The binder covers a long, mostly helical face of a Spy/CpxP family protein refolding chaperone from an Alphaproteobacteria bacterium, along with loops near the target's N-terminus. It is a 66-residue minibinder with two helices joined by a loop. Every structure and every effect on binding here comes from computation, not experiment.

Target sequence: MMPTPAGKDQRDFRKLCDEKAPGVTDLPIDRIGQAVQPTPAQRAALDELKDASVKAAEGLKTNCPTYQTLTPTGRVEAMEKRLDVTLGAAKTVQPALAKFYDSLSDEQKARFNSLRSASRPAG

Starting binder: MKEKKETEEELKELKKKLRKKIKRLKKFLEEIEEEAKKNGGNSEGVALEFLIELLKEEIQFMEELL

The predicted pose of the binder on its target:
Amino acid sequence: MMPTPAGKDQRDFRKLCDEKAPGVTDLPIDRIGQAVQPTPAQRAALDELKDASVKAAEGLKTNCPTYQTLTPTGRVEAMEKRLDVTLGAAKTVQPALAKFYDSLSDEQKARFNSLRSASRPAG
Amino acid sequence: MKEKKETEEELKELKKKLRKKIKRLKKFLEEIEEEAKKNGGNSEGVALEFLIELLKEEIQFMEELL
């Protein structure tokens, strides 16, 4: 029986599974809404994106065992399932994100893009 | 020990399948990155960065775990 590896793996593992991860499963939906101020039609598209993101996050959380306690074959099987879930989540979120983004005006797109660029503080 | 060798070979085959699946994910990531670059970072490309970041982190995690 092997001891659990130290520190780093647990932290990275938790970041991907339990805490906010950047990208598809932790889109800042509230901040997007505040920045963009969507019309009712755009709000519906944002809600669809939110739903896809929530489902993706739930799938990833459900498929995140403690890999270090699994047998070697069990770990590979769990990794395969997680990769399937990740790809499925990406394929679900990508079109919803594209639909929402394409519905935005040029000004709204600029506001959306500012969220990702993270403004440098003026002071 | 035959049993140990057979188990090691099973693990090798499972890892081969996993690496193949990781390569498929890397190819999907490349397609998204190409689409982001083609449309420019000025629009949909910036939005796709959220998805790109997740996929890169997942691939790196899996390769380290493997």

Each trial mutates the parent sequence, meaning the best design so far, and is compared with it. Mutated residues always belong to the binder, and the partners they touch belong to the target.

## Trial 1

The mutations are Lys17Gly/Glu57Leu/Glu58Lys. On helix 1, Lys17 grazes target Glu80. On helix 2, Glu57 has no steady partner, while Glu58 forms a salt bridge with Arg82 and packs against Thr86.

The prediction for this set is strongly affinity-reducing, and no reliable bound structure emerges. Placing lysine beside target Arg82 plausibly turns attraction into repulsion, though glycine may also destabilize helix 1.

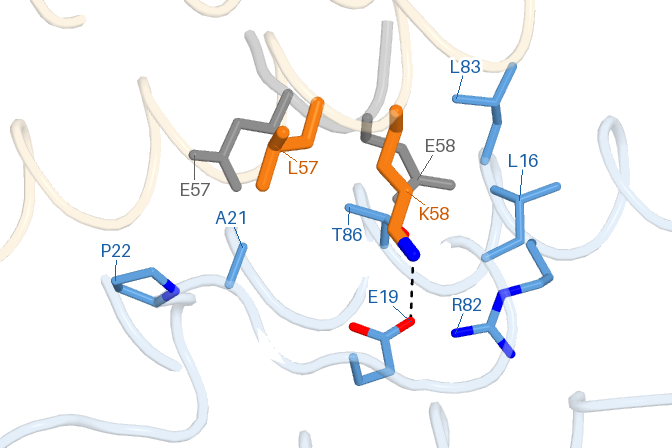
Glu58Lys and Glu57Leu near target Leu16, Arg82 and Thr86, with old side chains gray, new ones orange and target residues blue. In every panel, a dashed line is a polar contact in that particular model; only those that persist from model to model count as bonds in the text.

## Trial 2

In Leu18Met/Phe50Trp/Leu66Pro, Leu18 starts against target Val76, Met79, Glu80 and Leu83. Phe50 rests on Leu27 and Pro28, and the terminal Leu66 brushes Met79.

Per the model, these mutations probably impair recognition of the target. Trp50 adds contact with Arg116, but Met18 keeps only Glu80 and Pro66 has no lasting partner. Lost nonpolar packing around target Met79 may outweigh what the larger ring adds.

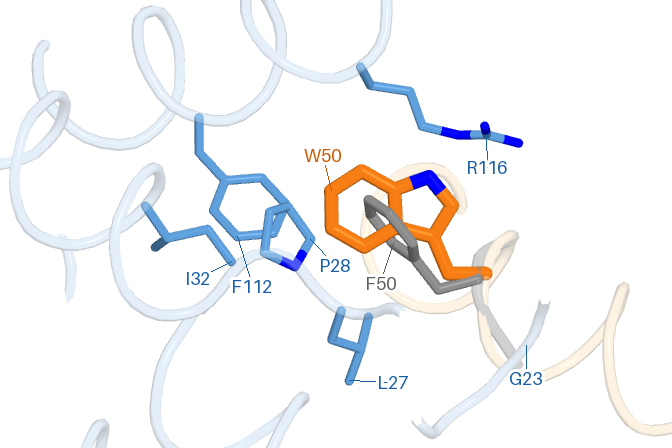
Phe50Trp beside target Leu27, Pro28, Phe112 and Arg116.

## Trial 3

Leu18Lys/Phe28Leu/Glu53Asn changes the same leucine, along with Phe28, which lies on target Leu87, Ala90 and Lys91, and Glu53, which has no consistent contact.

Predicted binding is tentatively reduced, by a wide margin, and the binder cannot be placed with confidence. A charge facing the greasy target residues Val76 and Met79 is a likely liability, as is losing the ring at position 28.

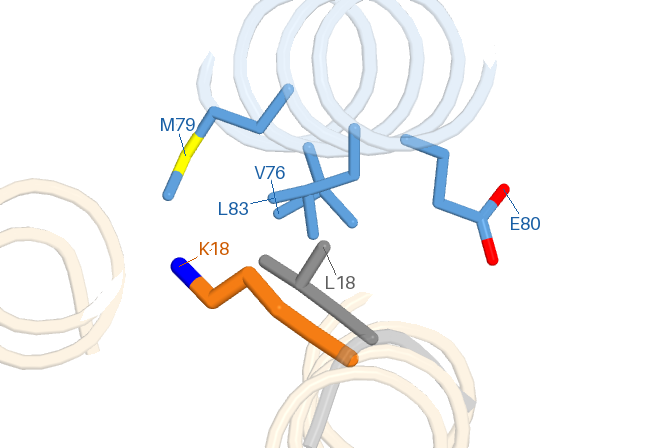
Leu18Lys, laid onto the earlier design's pose, with target Val76, Met79, Glu80 and Leu83.

## Trial 4

Next is Ile22Trp/Glu57Ile/Phe61Glu. Ile22 packs against target Leu83, Glu57 is unengaged, and Phe61 sits against Phe13 and Tyr67.

If you make these mutations, predicted binding goes down. Ile57 picks up Leu16, but Trp22 only skims Leu83, and Glu61 retains Phe13 without Tyr67. A carboxylate is probably a poor substitute for a ring among aromatic neighbors.

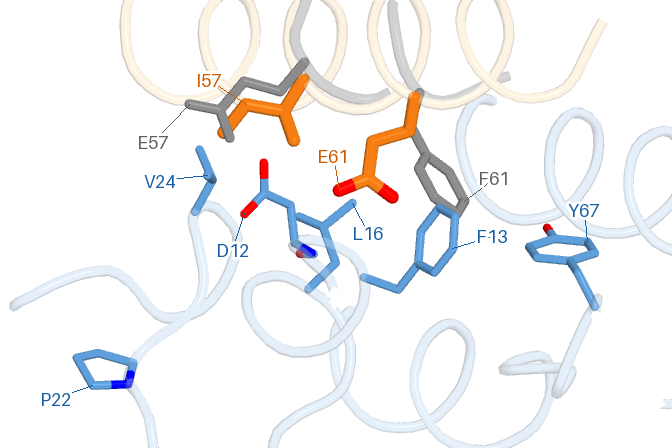
Phe61Glu and Glu57Ile with target Phe13, Leu16 and Tyr67.

## Trial 5

Lys15Gln/Leu55Tyr/Glu58Arg replaces Lys15, which leans on target Val76, Leu55, which touches Ala90, and Glu58, the partner of Arg82.

When these enter the parent sequence, modelled binding is greatly weakened, with no trustworthy pose. As in trial 1, a positive charge replaces the acid that paired with target Arg82. Crowding by Tyr55 could also contribute.

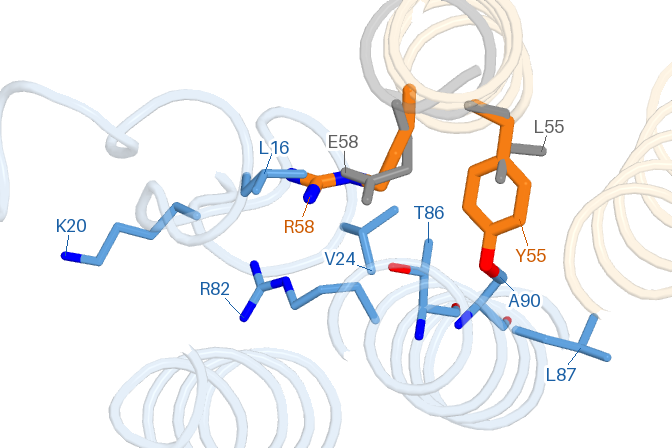
Glu58Arg and Leu55Tyr near target Arg82, Thr86 and Ala90.

## Trial 6

The set is Lys17Arg/Phe28Tyr/Leu54Phe. Lys17 hardly reaches target Glu80, Phe28 covers Leu87, Ala90 and Lys91, and Leu54 lies on the loop residues Gly23, Val24 and Thr25.

This combination is predicted to be affinity-enhancing and becomes the parent sequence. Arg17 forms a salt bridge with Glu80. Tyr28 keeps the ring's packing and adds a hydrogen bond to the Ala90 backbone. Phe54 gives up Thr25 but spans from Gly23 and Val24 to Leu60 and Thr86. Each seems to extend a side chain's reach while preserving its character, although their shares of the gain cannot be separated.

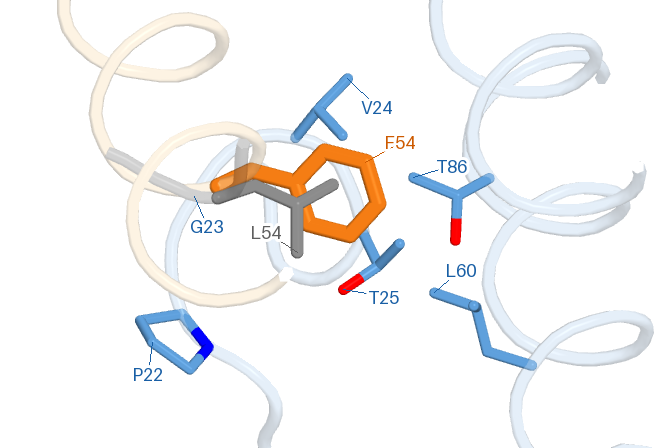
Leu54Phe among target Gly23, Val24, Leu60 and Thr86.

## Trial 7

With Leu11Met/Leu55Phe/Glu58Lys, the old contacts are Leu11 on target Pro72, Thr73 and Val76, Leu55 on Ala90, and Glu58 on Arg82 and Thr86.

The model suggests that recognition is severely impaired. Met11 keeps the same partners and Phe55 adds Thr86 and Leu87. Lys58, however, trades the salt bridge for backbone hydrogen bonds to target Lys15 and Leu16, and binder Leu18 and Ile22 lose Leu83. The charge reversal is again a suspect, possibly alongside a bulkier ring shifting helix 1.

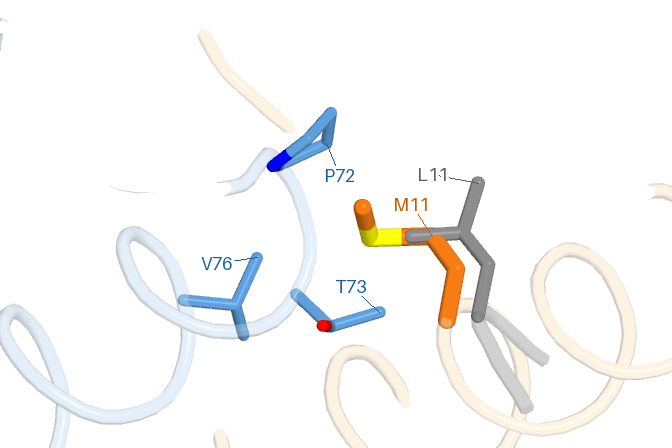
Leu11Met, with the old binder laid onto the new pose, beside target Pro72, Thr73 and Val76.

## Trial 8

In Ile22Val/Leu48Gln/Glu53Tyr, Ile22 contacts target Leu83 and Leu48 brushes Gln94 and Leu97. Glu53, in the current parent sequence, forms a salt bridge with Arg116.

Binding afterward is tentatively predicted to be reduced. Val22 and Gln48 make only glancing contact, Tyr53 just grazes Pro22, and binder Phe50 comes off Arg116. Losing both interactions with that arginine may explain the decline.

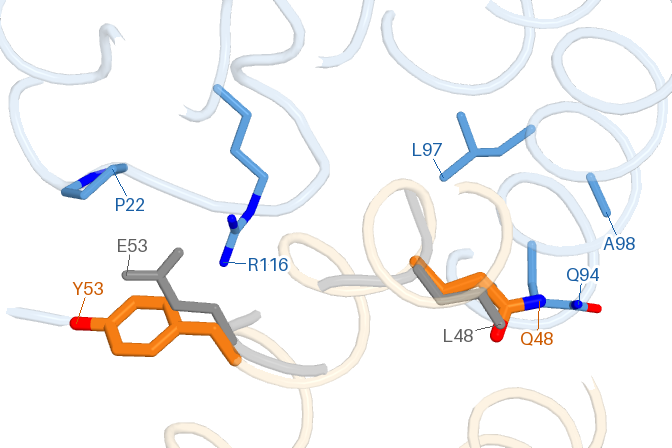
Leu48Gln and Glu53Tyr with target Pro22, Gln94, Leu97 and Arg116.

## Trial 9

Lys21Arg/Val46Ala/Met62Gly touches both helices. Lys21 forms salt bridges with target Glu80 and Asp84, Val46 packs against Asn113 and Arg116, and Met62 lies on Met79, Arg82 and Leu83.

Make these mutations and predicted binding goes up, so all three are carried forward. Arg21 keeps Asp84, Ala46 keeps Asn113, and Gly62 barely meets the target. These local losses do not explain the gain. Elsewhere, though, binder Glu57 forms a salt bridge with target Arg11, binder Gln60 hydrogen-bonds to it, and binder Leu25 reaches Leu83. Removing bulk may let the helices settle differently.

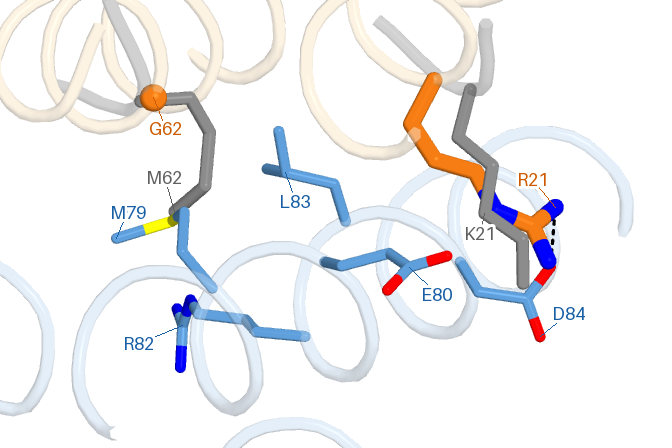
Lys21Arg and Met62Gly with target Met79, Glu80, Arg82, Leu83 and Asp84.

## Trial 10

The mutations are Gly41Asn/Phe54Thr/Glu58Gln. Gly41, in the loop, has no stable contact. Phe54 spans target Gly23, Val24, Leu60 and Thr86, while Glu58 pairs with Arg82 and now hydrogen-bonds to Thr86.

Introduced into the parent sequence, these weaken computed binding. Asn41 gains a backbone hydrogen bond with Asn113, and Thr54 bonds to the backbone of Pro22 and Gly23. But Thr54 falls short of Leu60 and Thr86, and Gln58 merely packs on Thr86. The new bonds apparently cannot replace a ring and a salt bridge.

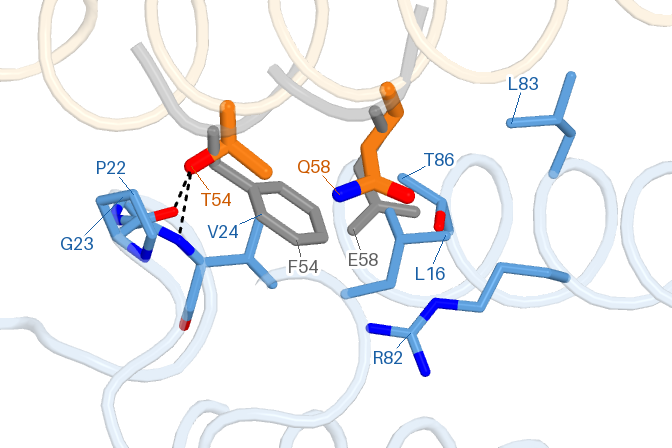
Phe54Thr and Glu58Gln near target Gly23, Val24, Arg82 and Thr86.

## Trial 11

Leu25Val/Glu58Thr/Leu65His alters Glu58 again, plus two leucines. Leu25 covers target Leu83, Thr86 and Leu87, and Leu65 nestles among Phe13, Arg75, Val76 and Met79.

The computed verdict is affinity-reducing. Val25 holds only Leu87 and His65 only Met79, while Thr58 packs against Leu83 and Thr86 without the salt bridge. Thinner packing and the missing charge probably both cost something.

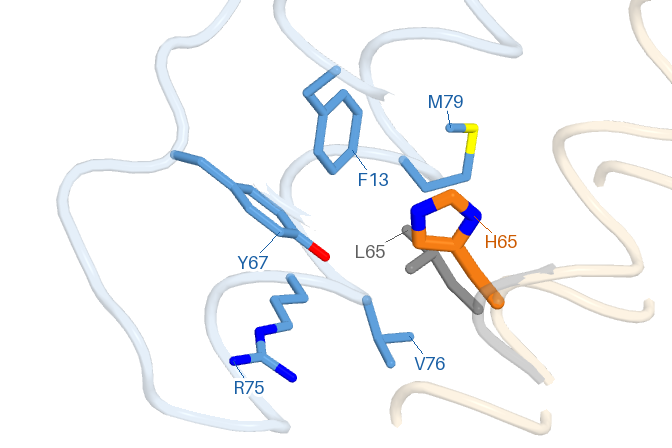
Leu65His with target Phe13, Arg75, Val76 and Met79.

## Trial 12

Thr7Glu/Leu18Val/Leu25Lys lies wholly on helix 1. Thr7 skims target Thr73, Leu18 packs against Val76 and Met79, and Leu25 against Leu83, Thr86 and Leu87.

According to the model, recognition probably suffers badly. Glu7 stays marginal and Val18 swaps Met79 for Glu80. Lys25 hydrogen-bonds to Thr86 and the Leu83 backbone, while binder Glu58 loses its own bond to Thr86. Burying a charge between target leucines likely costs more than those bonds return.

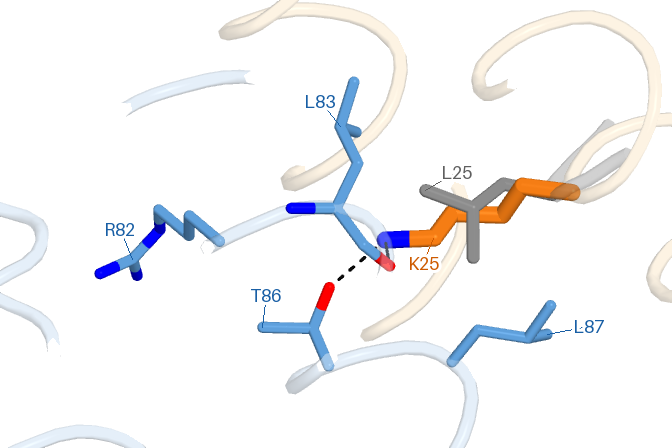
Leu25Lys beside target Leu83, Thr86 and Leu87.

## Trial 13

In Arg17Thr/Tyr28Ala/Leu51Trp, Arg17 starts paired with target Glu80. Tyr28 covers Leu87, Ala90 and Lys91 and hydrogen-bonds to Ala90 and Gln94. Leu51 sits among Ala90, Val93, Gln94 and Leu97.

Modelled binding is tentatively much reduced. Thr17 loses the salt bridge, Ala28 scarcely reaches Leu87, and Trp51 shifts toward Ala89, leaving Gln94 and Leu97. Binder Ser43 and Ala47 also lose target Tyr101, suggesting that the large ring displaces the start of helix 2.

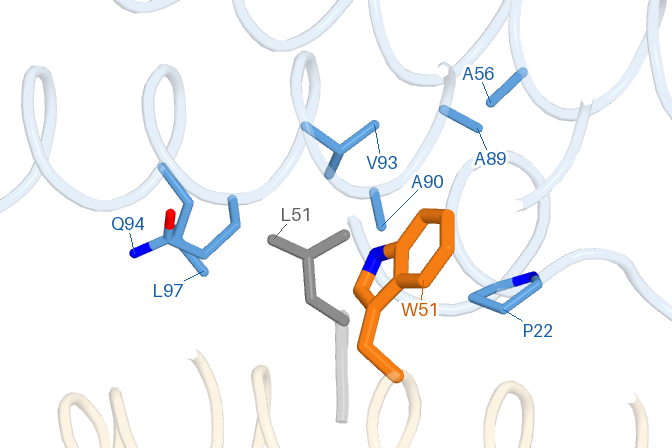
Leu51Trp among target Ala89, Ala90, Val93 and Leu97.

## Trial 14

Arg17Met/Arg21His/Leu65Lys replaces the arginines paired with target Glu80 and Asp84, and the leucine among Phe13, Arg75, Val76 and Met79.

If you introduce this set, expected binding drops sharply. Met17 and His21 still touch the acidic patch, and His21 hydrogen-bonds to Glu80, but both salt bridges disappear. Lys65 gains one with Asp12 while keeping only Met79 of its packing partners. That seems too little compensation.

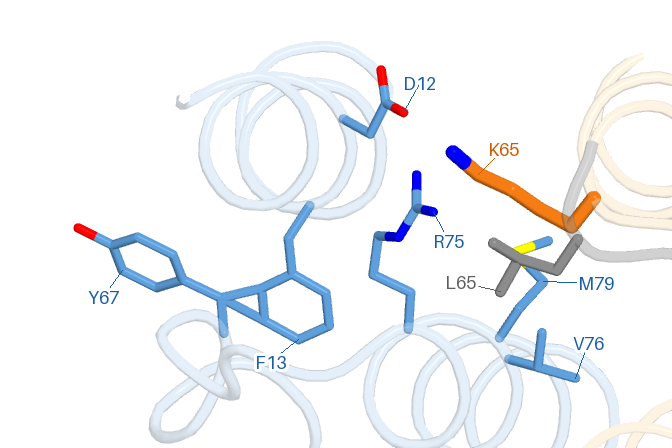
Leu65Lys with target Asp12, Phe13, Val76 and Met79.

## Trial 15

The set is Ile22His/Arg24Lys/Glu57Lys. Ile22 and Arg24 lightly touch target Leu83 and Leu87, respectively, and Glu57 forms a salt bridge with Arg11.

In the parent sequence, these greatly weaken predicted binding. His22 and Lys24 pack more firmly on those leucines, but Lys57 finds no partner, and binder Leu11 and Lys15 lose Val76. Reversing the charge near target Arg11 is a plausible cause, as is a shift of helix 1.

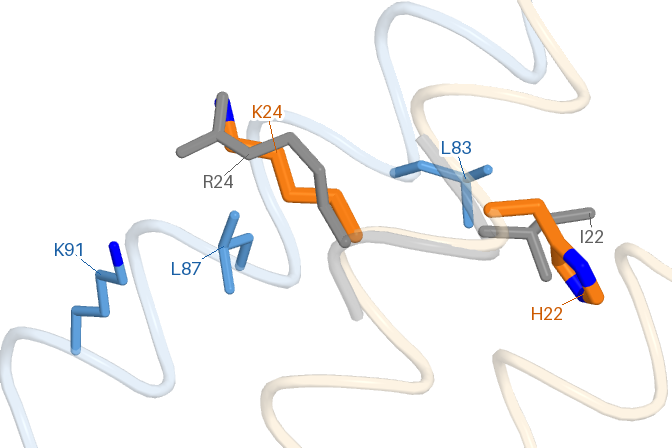
Arg24Lys and Ile22His near target Leu83, Leu87 and Lys91.

## Trial 16

With Leu14Phe/Glu49Leu/Glu58Tyr, Leu14 begins on target Thr73, Val76 and Glu77, Glu49 brushes Arg116, and Glu58 engages Arg82 and Thr86.

The model classes this as affinity-reducing. Phe14 and Leu49 have the same partners as before. Tyr58 packs widely and hydrogen-bonds to Arg82 and the Leu16 backbone, but the salt bridge is gone and binder Gln60 loses its bond to Arg11. Charge appears to matter more here than added bulk.

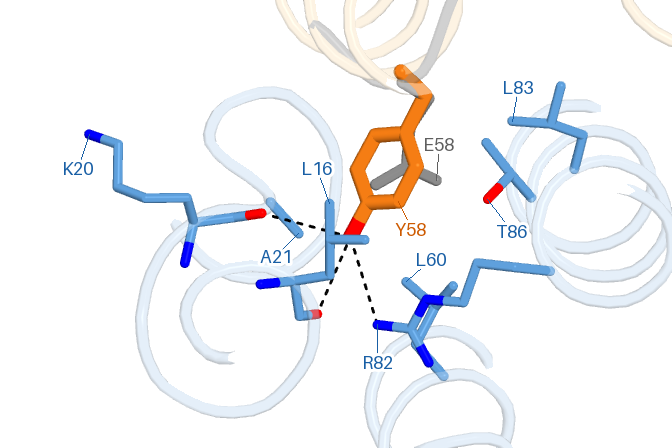
Glu58Tyr among target Leu16, Arg82, Leu83 and Thr86.

## Trial 17

Tyr28Trp/Leu51Phe/Phe54Asn changes Tyr28, hydrogen-bonded to target Ala90 and Gln94, Leu51, packed from Ala90 to Leu97, and Phe54, which links the Gly23 loop to Leu60 and Thr86.

Per the model, recognition is probably impaired to a large degree. Trp28 keeps the packing without the hydrogen bonds. Phe51 swings toward Val24 and Thr25, retaining only Val93, and Asn54 bonds to the Gly23 backbone but misses Leu60 and Thr86. A ring at position 51 apparently cannot stand in for one at 54.

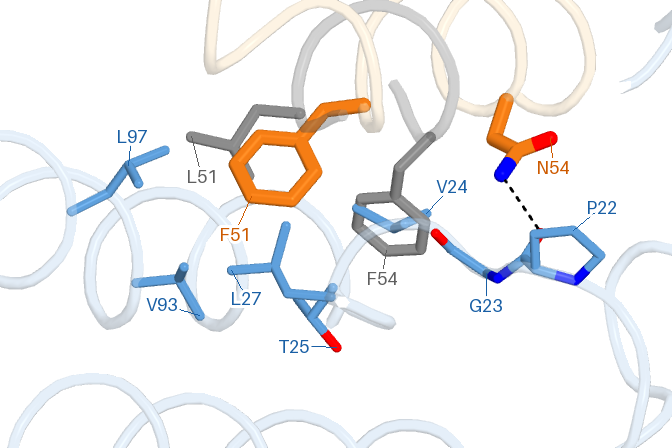
Leu51Phe and Phe54Asn with target Gly23, Val24, Thr25 and Val93.

## Trial 18

Phe50Leu/Leu51Ser/Phe54Leu acts on the middle of helix 2. Phe50 touches target Leu27, Pro28, Phe112 and Arg116, and Leu51 and Phe54 sit as just described.

The tentative prediction is greatly reduced binding. Leu50 keeps Arg116 but otherwise moves to Gly23 and Leu97, Ser51 holds only Gln94, and Leu54 only Thr86. Shrinking these neighbors together likely leaves the center of the interface underfilled.

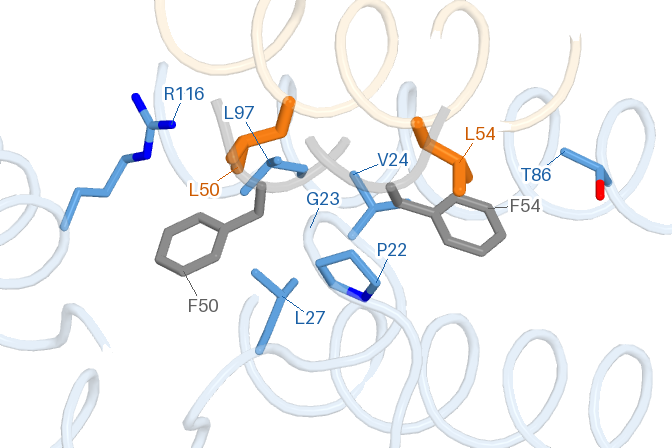
Phe50Leu and Phe54Leu near target Val24, Leu27, Thr86 and Arg116.

## Trial 19

In Leu18Met/Glu49Trp/Phe54Ser, Leu18 starts on target Val76 and Met79, Glu49 grazes Arg116, and Phe54 spans Gly23, Val24, Leu60 and Thr86.

Make these mutations and computed binding goes down. Met18 adds Glu80 and Leu83, and Trp49 packs against Arg116 as binder Phe50 loses it. Ser54 hydrogen-bonds to the Val24 backbone but cannot reach Leu60 or Thr86. Losing the ring fits the other declines involving this position.

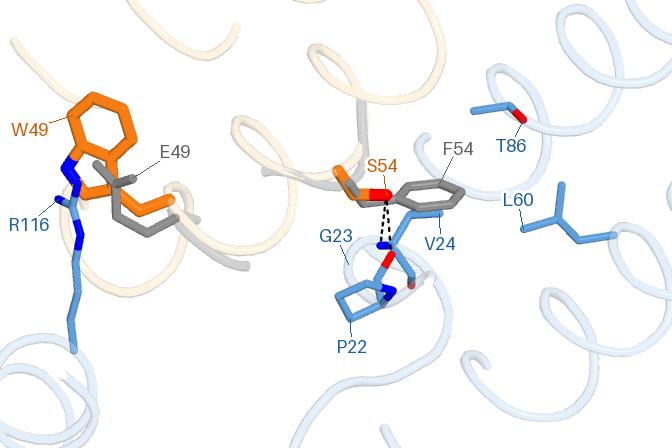
Phe54Ser and Glu49Trp with target Val24, Leu60, Thr86 and Arg116.

## What this target wants from a binder

The best design is the one from trial 9, carrying Lys17Arg/Lys21Arg/Phe28Tyr/Val46Ala/Leu54Phe/Met62Gly. Its modelled interface is confident, and its predicted binding is far better than the starting binder's.

Final binder: MKEKKETEEELKELKKRLRKRIKRLKKYLEEIEEEAKKNGGNSEGAALEFLIEFLKEEIQFGEELL

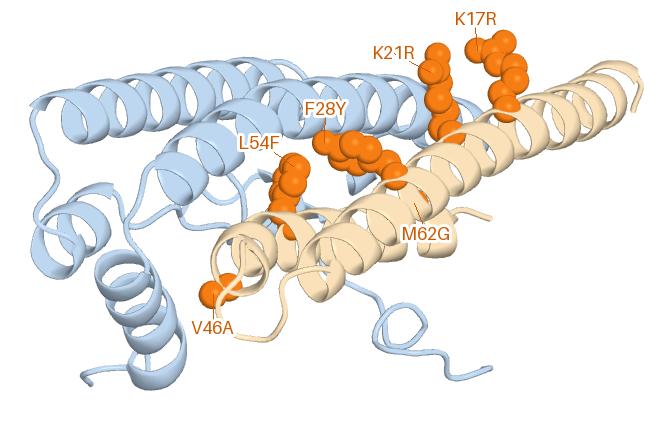
The final complex, with the target pale blue, the binder pale orange and side chains that differ from the start as orange spheres.

Since mutations always come in sets, preferences at single positions are inferences. The predictions favor a nonpolar core: binder leucines at 18, 25 and 65 along the target's Val76 to Leu87 stretch, Leu51 against Val93 and Leu97, and phenylalanines at 50, 54 and 61. Binder Phe54 bridges the target's Gly23 loop and Thr86, while binder Tyr28 supplies both packing and hydrogen bonds. Small residues at binder positions 46 and 62 are compatible with the best result.

Around that core, the predictions favor matched charges: binder Arg17 and Arg21 opposite target Glu80 and Asp84, and binder Glu57 and Glu58 opposite target Arg11 and Arg82. Every set that replaces Glu58 fares worse, and far worse when the replacement is positive.

They disfavor lysine in place of the core leucines, rings at binder positions 51 and 55, smaller residues in place of Phe54, and trading a salt bridge or nonpolar packing for a new hydrogen bond.